Client: How does a nanobody grip a patch of greasy side chains bordered by polar and charged ones? That is the problem on this auto-transporter adhesin head GIN domain-containing protein from Pedobacter.

The target sequence: MDPKSLYIMKPLAPSTKLSIYLEDRSAFDMDIQNTSKDTLILKRANHKDQIIVKGKISISVDPKIDIEILNVSRKGIKPIVRIYNHKSKVVDEVSDIK

The starting nanobody: QVQLVESGGGLVQPRGSLRLSCAASGFLSRFPAVSWYRQAPGKEREMVSTIYIRVDTTNYSDSVKGRFTISRDNAKNTVYLHMNSLKPEDTAVYYCNALSPDGNPWGQGTQVTVSS

Here is the predicted structure of the unmutated complex.
Amino acid sequence: MDPKSLYIMKPLAPSTKLSIYLEDRSAFDMDIQNTSKDTLILKRANHKDQIIVKGKISISVDPKIDIEILNVSRKGIKPIVRIYNHKSKVVDEVSDIK
Amino acid sequence: QVQLVESGGGLVQPRGSLRLSCAASGFLSRFPAVSWYRQAPGKEREMVSTIYIRVDTTNYSDSVKGRFTISRDNAKNTVYLHMNSLKPEDTAVYYCNALSPDGNPWGQGTQVTVSS
């Protein structure tokens, strides 16, 4: 593991989402890996929703943009999320999609 | 690629109701999400409502919450937007969009006009 990266490996039950932002709302970079064949949706303001199935994406997150990763499948998914180039404490929360 | 066709738009008086339909050319279960968007003249297209088909979960923008309902009929491969308590600010072209691995098709839109 890169010692300057934060890894989030929380399981997502069906119809739940992982929300991510920095305490100071500053920019950061992230990787999102879904090793399963089941569907995750990446949501972020001012961007089209993005499907992640059996793959990895890397994004740069602009200031004040919240990230939501939704499990819209009927099976639990455990994504591997890497946060890096962040300047403040990462806040992450699992909640219902509603 | 699956095609989407919107219908049901029209002219309606304030506080009126209207039902929009989004008919898909294939099974709805192939889409993780189906959404309604709208675009008023001079404004950006905005999300109105989403249904996450496989988990049957719905989401709404704040501007329509409590007034609009998204639903589906799997037998007809159709998603509906039930619009109640319509306001002049709901006037827009309404678009249906599906999210899928094979592409994100859009319909051509259906006009909703709420008279002032």
């Amino acid at each position: 593991m890169d010692p300057k990266s934060l890894y989030i490996m929380k399981p997502l039950a069906p119809s739940t989402k992982l929300s991510i932002y920095l305490e100071d709302r500053s920019a950061f970079d992230m990787d999102i890996q879904n090793t399963s064949k089941d569907t995750l949706i990446l949501k972020r303001a001012n961007h089209k929703d993005q499907i992640i199935v059996k793959g990895k994406i890397s994004i740069s997150v602009d200031p004040k943009i919240d990230i939501e990763i939704l499990n819209v499948s009927r099976k639990g998914i455990k994504p591997i999320v890497r946060i890096y180039n962040h300047k403040s404490k990462v806040v992450d929360e699992v909640s219902d999609i509603k | 690629q699956v095609q989407l066709v919107e219908s049901g738009g029209g002219l309606v008086q304030p506080r009126g109701s209207l039902r929009l339909s989004c008919a898909a050319s294939g099974f709805l279960s192939r889409f993780p999400a189906v959404s309604w968007y709208r675009q008023a003249p001079g404004k950006e297209r905005e999300m109105v409502s989403t249904i996450y088909i496989r988990v049957d979960t719905t989401n709404y923008s704040d501007s329509v919450k409590g007034r609009f309902t998204i639903s589906r009929d799997n037998a007809k491969n159709t998603v509906y937007l039930h619009m109640n308590s319509l306001k002049p600010e709901d006037t827009a072209v309404y678009y249906c969009n599906a999210l899928s691995p094979d592409g994100n098709p859009w319909g051509q839109g259906t006009q909703v006009t709420v008279s002032s």

Consultant: Its loops have to cover the hydrocarbon while accommodating the polar groups. Initially, nanobody Tyr52 lies against target Ile41, Leu70, Val72 and Ile97, while nanobody Pro32, Leu99 and Pro101 gather around target Ile51. Numbering is sequential along each chain, not by an antibody scheme. All structures and binding outcomes here are computed predictions, not measurements.

Client: Call the best design so far the parent. What comes of mutating the nanobody's proline 32 to valine, proline 101 to leucine and aspartate 102 to glutamate?

Consultant: The modelled interaction gets stronger, and this candidate becomes the parent. In CDR1, Val32 keeps target Thr39 and Ile51 and adds Ile41. In CDR3, Leu101 keeps target Ile51 and adds Val53, while position 102 still makes no lasting contact. Target Arg74 also gains a backbone hydrogen bond with nanobody Arg54 and packing from Val55. Broader hydrophobic coverage may help, but no mutation is isolated.

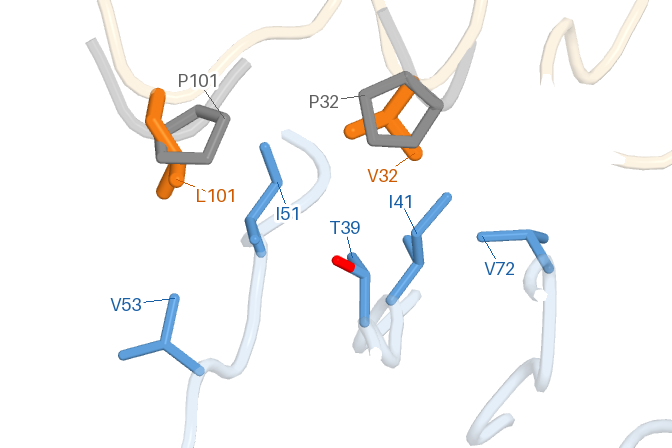
Proline 32 to valine and proline 101 to leucine, with old side chains gray, new ones orange, and target residues including Thr39, Ile41, Ile51 and Val53 blue. In every panel, a dashed line is a polar contact in that particular model; the discussion ignores those that don't recur across predictions.

Client: What about leucine 99 to isoleucine, in CDR3?

Consultant: It scores below the parent. Leu99 rests on target Ile41, Asp49 and Ile51; isoleucine loses Ile41, and nanobody Leu101 loses target Val53. Both isomers are greasy, so shape probably matters: isoleucine branches closer to the backbone.

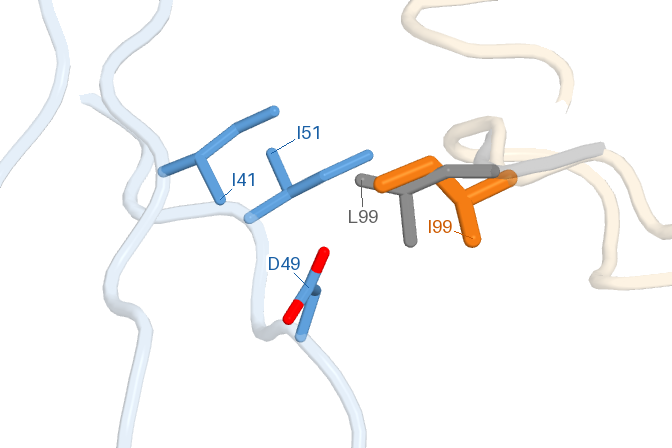
Leucine 99 to isoleucine, beside target Ile41, Asp49 and Ile51.

Client: And arginine 54 to asparagine, in CDR2?

Consultant: Predicted binding is about the same, and the parent stays. Either residue makes the backbone hydrogen bond to target Arg74, which suggests that the long, positive side chain is dispensable.

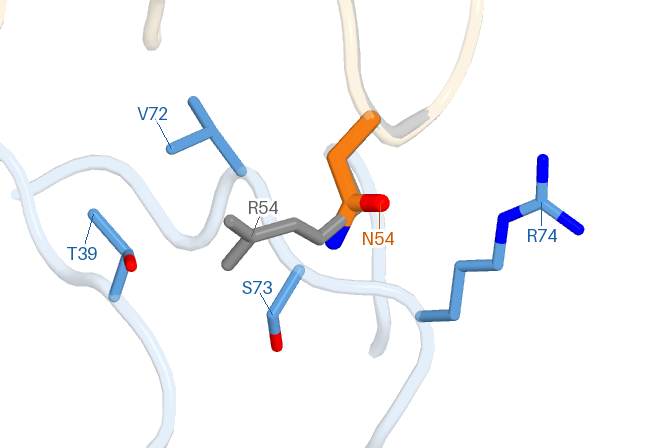
Arginine 54 to asparagine, near target Thr39, Val72, Ser73 and Arg74.

Client: How does leucine 99 to glycine fare?

Consultant: It is predicted to weaken binding sharply. Glycine has no side chain to cover target Ile41, Asp49 and Ile51, which plausibly explains the loss. The candidate has no reliable modelled placement, so its contacts are unknown.

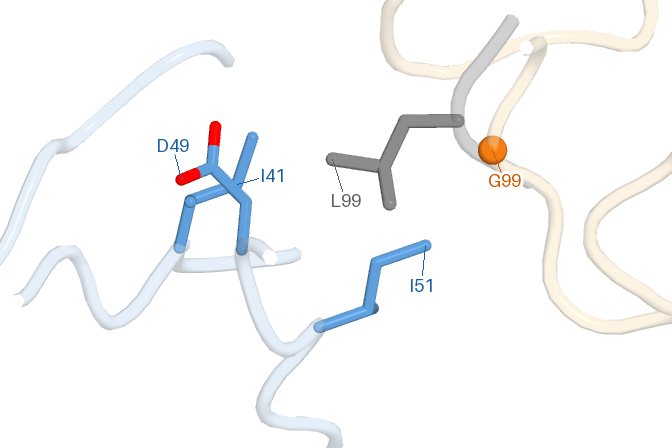
Leucine 99 to glycine, with target Ile41, Asp49 and Ile51.

Client: Next door, what does serine 100 to tyrosine do?

Consultant: It scores about level with the parent and is not kept. Both residues merely graze target Ile51. Nanobody Val32 gains target Val72, but nanobody Leu101 loses target Ile51 and Val53, so the ring seems to redistribute packing without improving it.

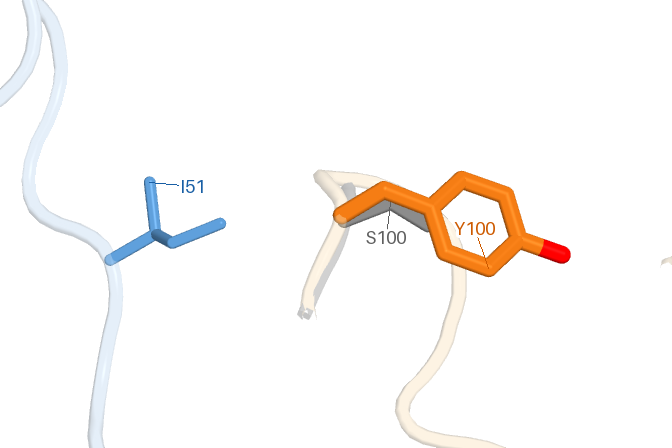
Serine 100 to tyrosine, near target Ile51.

Client: Suppose we combine arginine 54 to alanine, threonine 57 to valine and leucine 99 to isoleucine?

Consultant: The modelled interaction gets weaker. Ala54 preserves the backbone bond to target Arg74. In CDR2, Val57 keeps target Ile97 but loses Ser15, having no hydroxyl for threonine's hydrogen bond. Ile99 only brushes leucine's former partners, and nanobody Leu101 loses target Val53. Ile99 is a likely contributor, since it hurts alone.

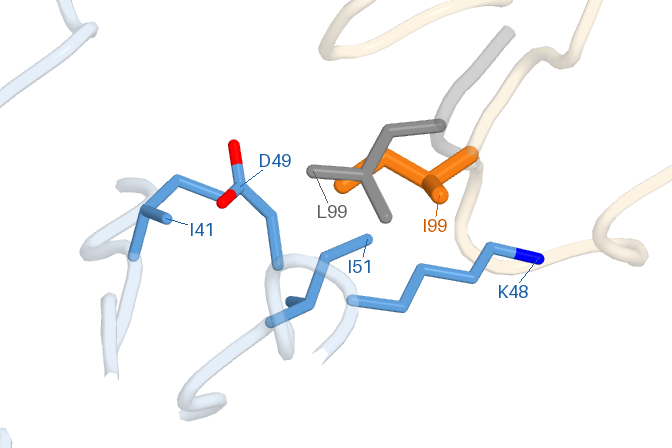
Leucine 99 to isoleucine, among target Ile41, Lys48, Asp49 and Ile51.

Client: And just arginine 54 to alanine with leucine 99 to isoleucine?

Consultant: That also scores below the parent. The backbone bond to target Arg74 survives, but Ile99 leaves target Ile41 and only skims Asp49 and Ile51, while nanobody Leu101 again loses target Val53. Keeping Thr57 does not rescue the combination.

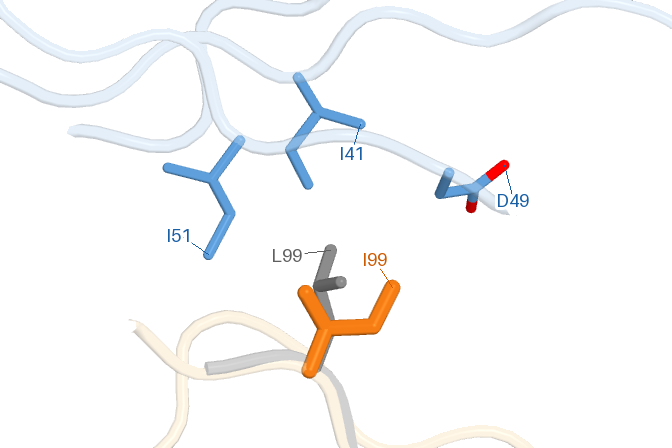
Leucine 99 to isoleucine, shown with target Ile41, Asp49 and Ile51.

Client: What happens with leucine 101 to histidine?

Consultant: The modelled interaction is essentially unchanged, so leucine stays. Histidine lies against the same target residues, Ile51 and Val53. Its more polar ring can apparently cover this spot about as well.

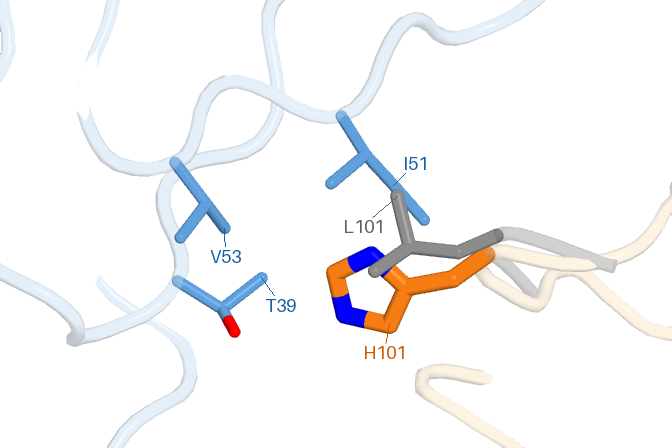
Leucine 101 to histidine, near target Thr39, Ile51 and Val53.

Client: How about tyrosine 52 to lysine, in CDR2?

Consultant: This candidate scores far below the parent, with no trustworthy bound arrangement. Tyrosine spreads across target Ile41, Leu70, Val72 and Ile97. A thin, flexible chain ending in a charge probably cannot replace that broad ring on such an oily surface.

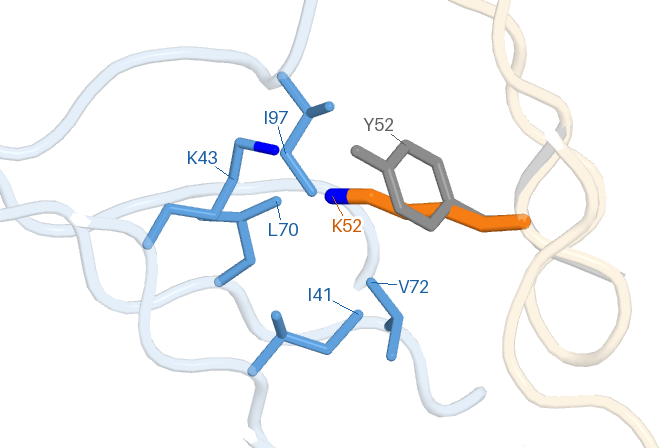
Tyrosine 52 to lysine, laid onto the parent's pose beside target Ile41, Lys43, Leu70, Val72 and Ile97.

Client: And tyrosine 52 to isoleucine with serine 100 to aspartate?

Consultant: Predicted binding weakens greatly, and again the nanobody cannot be placed with confidence. Isoleucine may be too small to span tyrosine's hydrophobic patch. However, Asp100 adds a charge where serine grazes target Ile51, so the blame cannot be assigned.

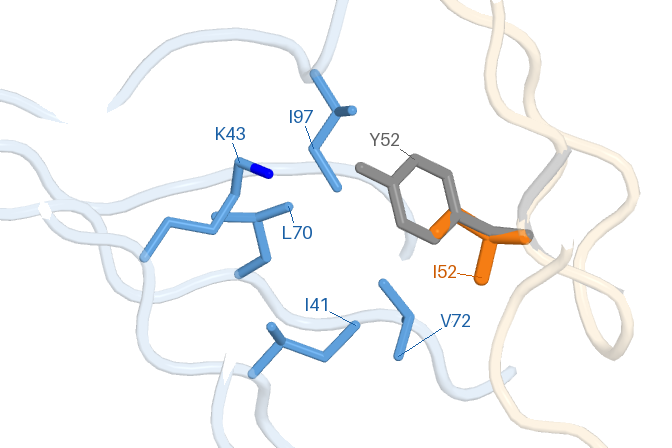
Tyrosine 52 to isoleucine, overlaid on the parent's pose with target Ile41, Lys43, Leu70, Val72 and Ile97.

Client: What of leucine 28 to isoleucine with arginine 54 to alanine?

Consultant: The pair is predicted to strengthen binding, and both mutations enter the parent. Position 28, in CDR1, has no persistent contact before or after. Ala54 retains the backbone bond to target Arg74, and nanobody Leu101 loses target Val53, so contacts do not explain the gain. Removing a positive charge near Arg74 is no sufficient explanation either, since asparagine does that without benefit.

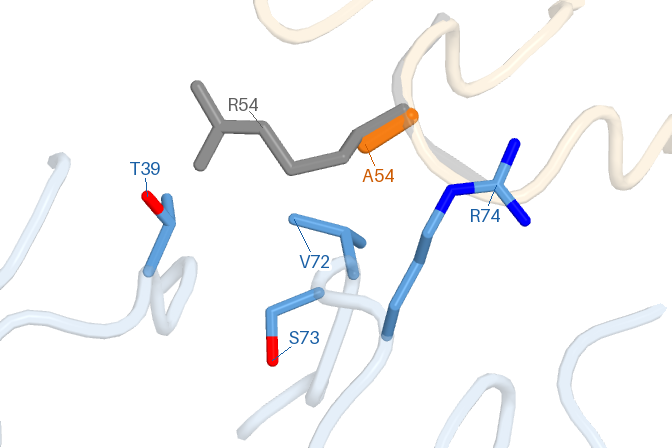
Arginine 54 to alanine, beside target Thr39, Val72, Ser73 and Arg74.

Client: How do valine 32 to isoleucine, threonine 57 to tyrosine and leucine 101 to threonine do together?

Consultant: The modelled interaction gets much weaker, leaving no dependable structure. In the parent, Val32 and Leu101 both meet target Ile51, and Thr57 hydrogen-bonds to target Ser15. Crowding at 32 or 57, or poorer coverage from 101, could each be responsible.

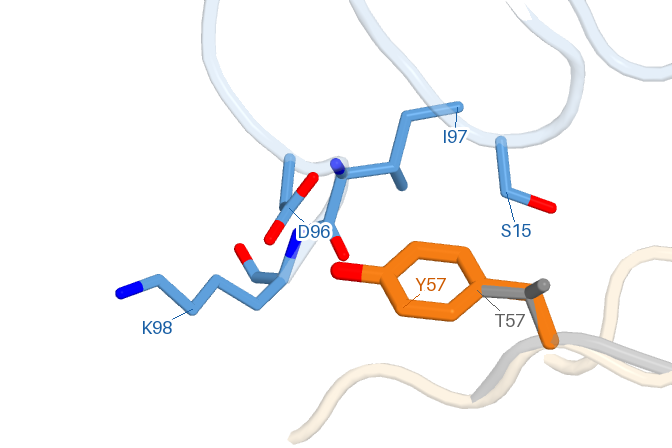
Threonine 57 to tyrosine, placed on the parent's pose near target Ser15, Asp96, Ile97 and Lys98.

Client: What does asparagine 59 to threonine do?

Consultant: It scores above the parent and is carried forward. At this CDR2 position, asparagine lightly touches target Lys98, while threonine brushes both Ile97 and Lys98. Its methyl group may suit their hydrocarbon portions, though such faint contacts explain little.

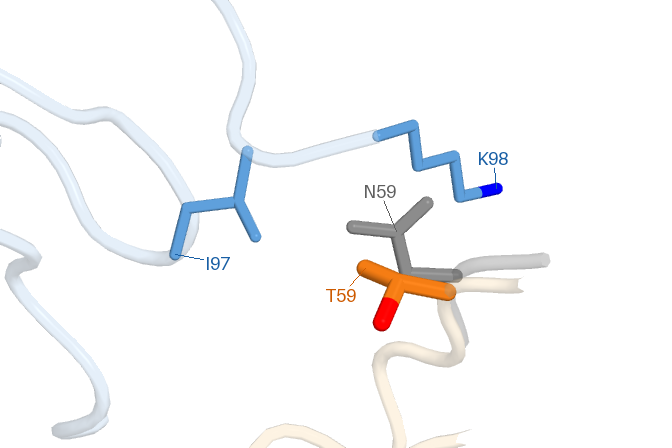
Asparagine 59 to threonine, next to target Ile97 and Lys98.

Client: Within CDR3, what about leucine 99 to isoleucine, leucine 101 to proline and asparagine 104 to aspartate?

Consultant: Together they are predicted to weaken binding. Position 104, previously without a stable partner, forms a salt bridge with target Lys48, and nanobody Tyr52 gains hydrogen bonds to target Lys43 and Asp49. But positions 52 and 99 both lose target Ile41, and Pro101 scarcely reaches target Ile51. The new polar bonds, which compete with water, apparently cannot repay the lost packing.

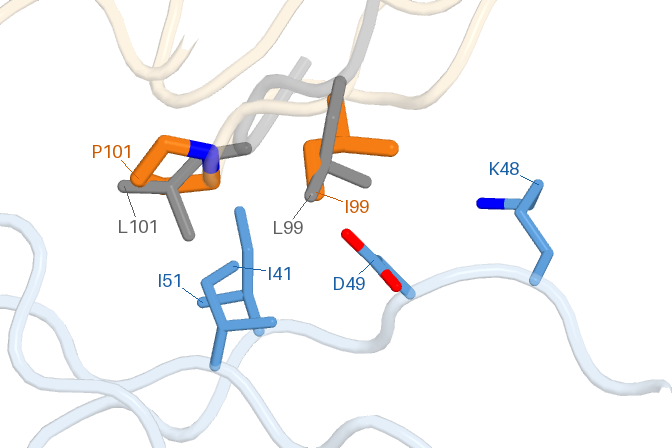
Leucine 99 to isoleucine and leucine 101 to proline, with target Ile41, Lys48, Asp49 and Ile51.

Client: And valine 55 to isoleucine, threonine 57 to valine and leucine 101 to proline?

Consultant: The candidate scores about even with the parent, which stays. In CDR2, Ile55 keeps target Val72, Ser73 and Arg74 and adds Ser15. Val57 gives up the hydrogen bond to target Ser15 and only skims Ile97 and Lys98, while Pro101 still covers target Ile51. Gains and losses may cancel.

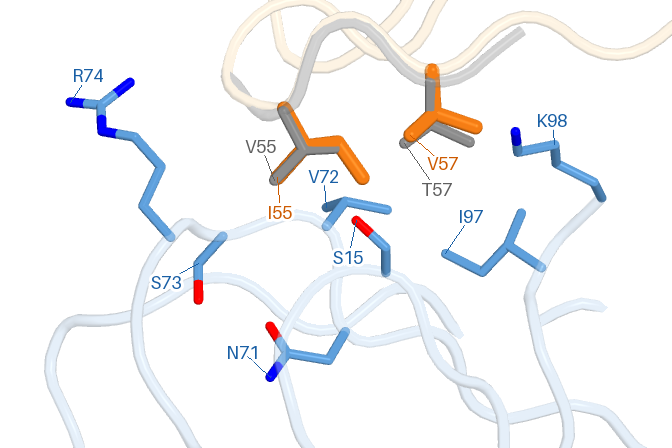
Valine 55 to isoleucine and threonine 57 to valine, near target Ser15, Val72, Ser73, Arg74, Ile97 and Lys98.

Client: What follows from threonine 57 to valine, leucine 99 to isoleucine and glycine 103 to glutamate?

Consultant: The modelled interaction gets weaker. Val57 keeps target Ile97 but loses Ser15 and Lys98, and Ile99 keeps target Ile51 but loses Ile41. Position 103, in CDR3, remains without steady contact. Nanobody Leu101 regains target Val53, evidently too little to compensate.

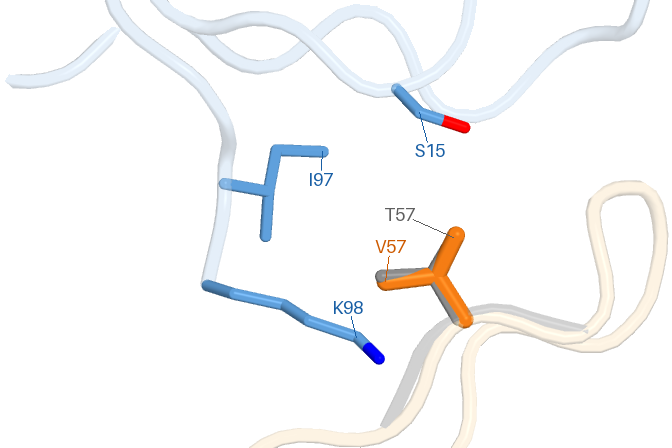
Threonine 57 to valine, beside target Ser15, Ile97 and Lys98.

Client: Which design comes out best overall?

Consultant: The current parent, which scores far above the start and has a confidently predicted interface. It carries leucine 28 to isoleucine, proline 32 to valine, arginine 54 to alanine, asparagine 59 to threonine, proline 101 to leucine and aspartate 102 to glutamate.

Its sequence: QVQLVESGGGLVQPRGSLRLSCAASGFISRFVAVSWYRQAPGKEREMVSTIYIAVDTTTYSDSVKGRFTISRDNAKNTVYLHMNSLKPEDTAVYYCNALSLEGNPWGQGTQVTVSS

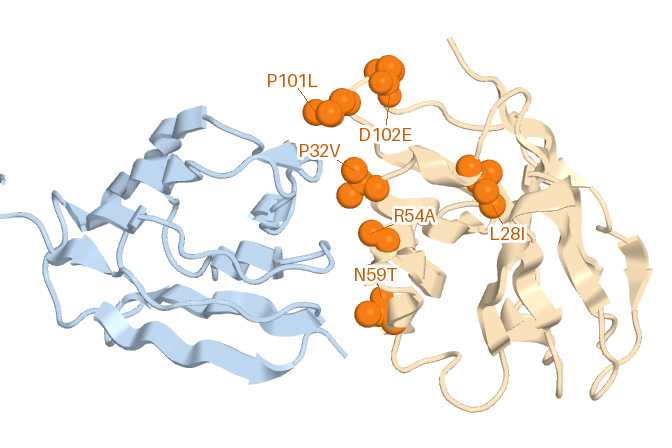
The whole final complex, with the target pale blue, the nanobody pale orange and side chains that differ from the start as orange spheres.

Client: So what does this target want from a binder?

Consultant: The predictions favor closely fitted hydrophobic coverage: a broad tyrosine ring at nanobody position 52 over target Ile41, Leu70, Val72 and Ile97, with nanobody Leu99 and Val32 on target Ile41 and Ile51.

Around that core, they favor threonine at nanobody position 59. The best design also sets Val55 against the target loop from Val72 to Arg74, and bonds Thr57 to target Ser15, though one candidate scores level without that bond. Nanobody position 54 bonds through its backbone, so alanine suffices, and 101 accepts leucine or histidine.

They disfavor lysine at 52, glycine or isoleucine at 99, and trading packing on target Ile41 for polar bonds nearby.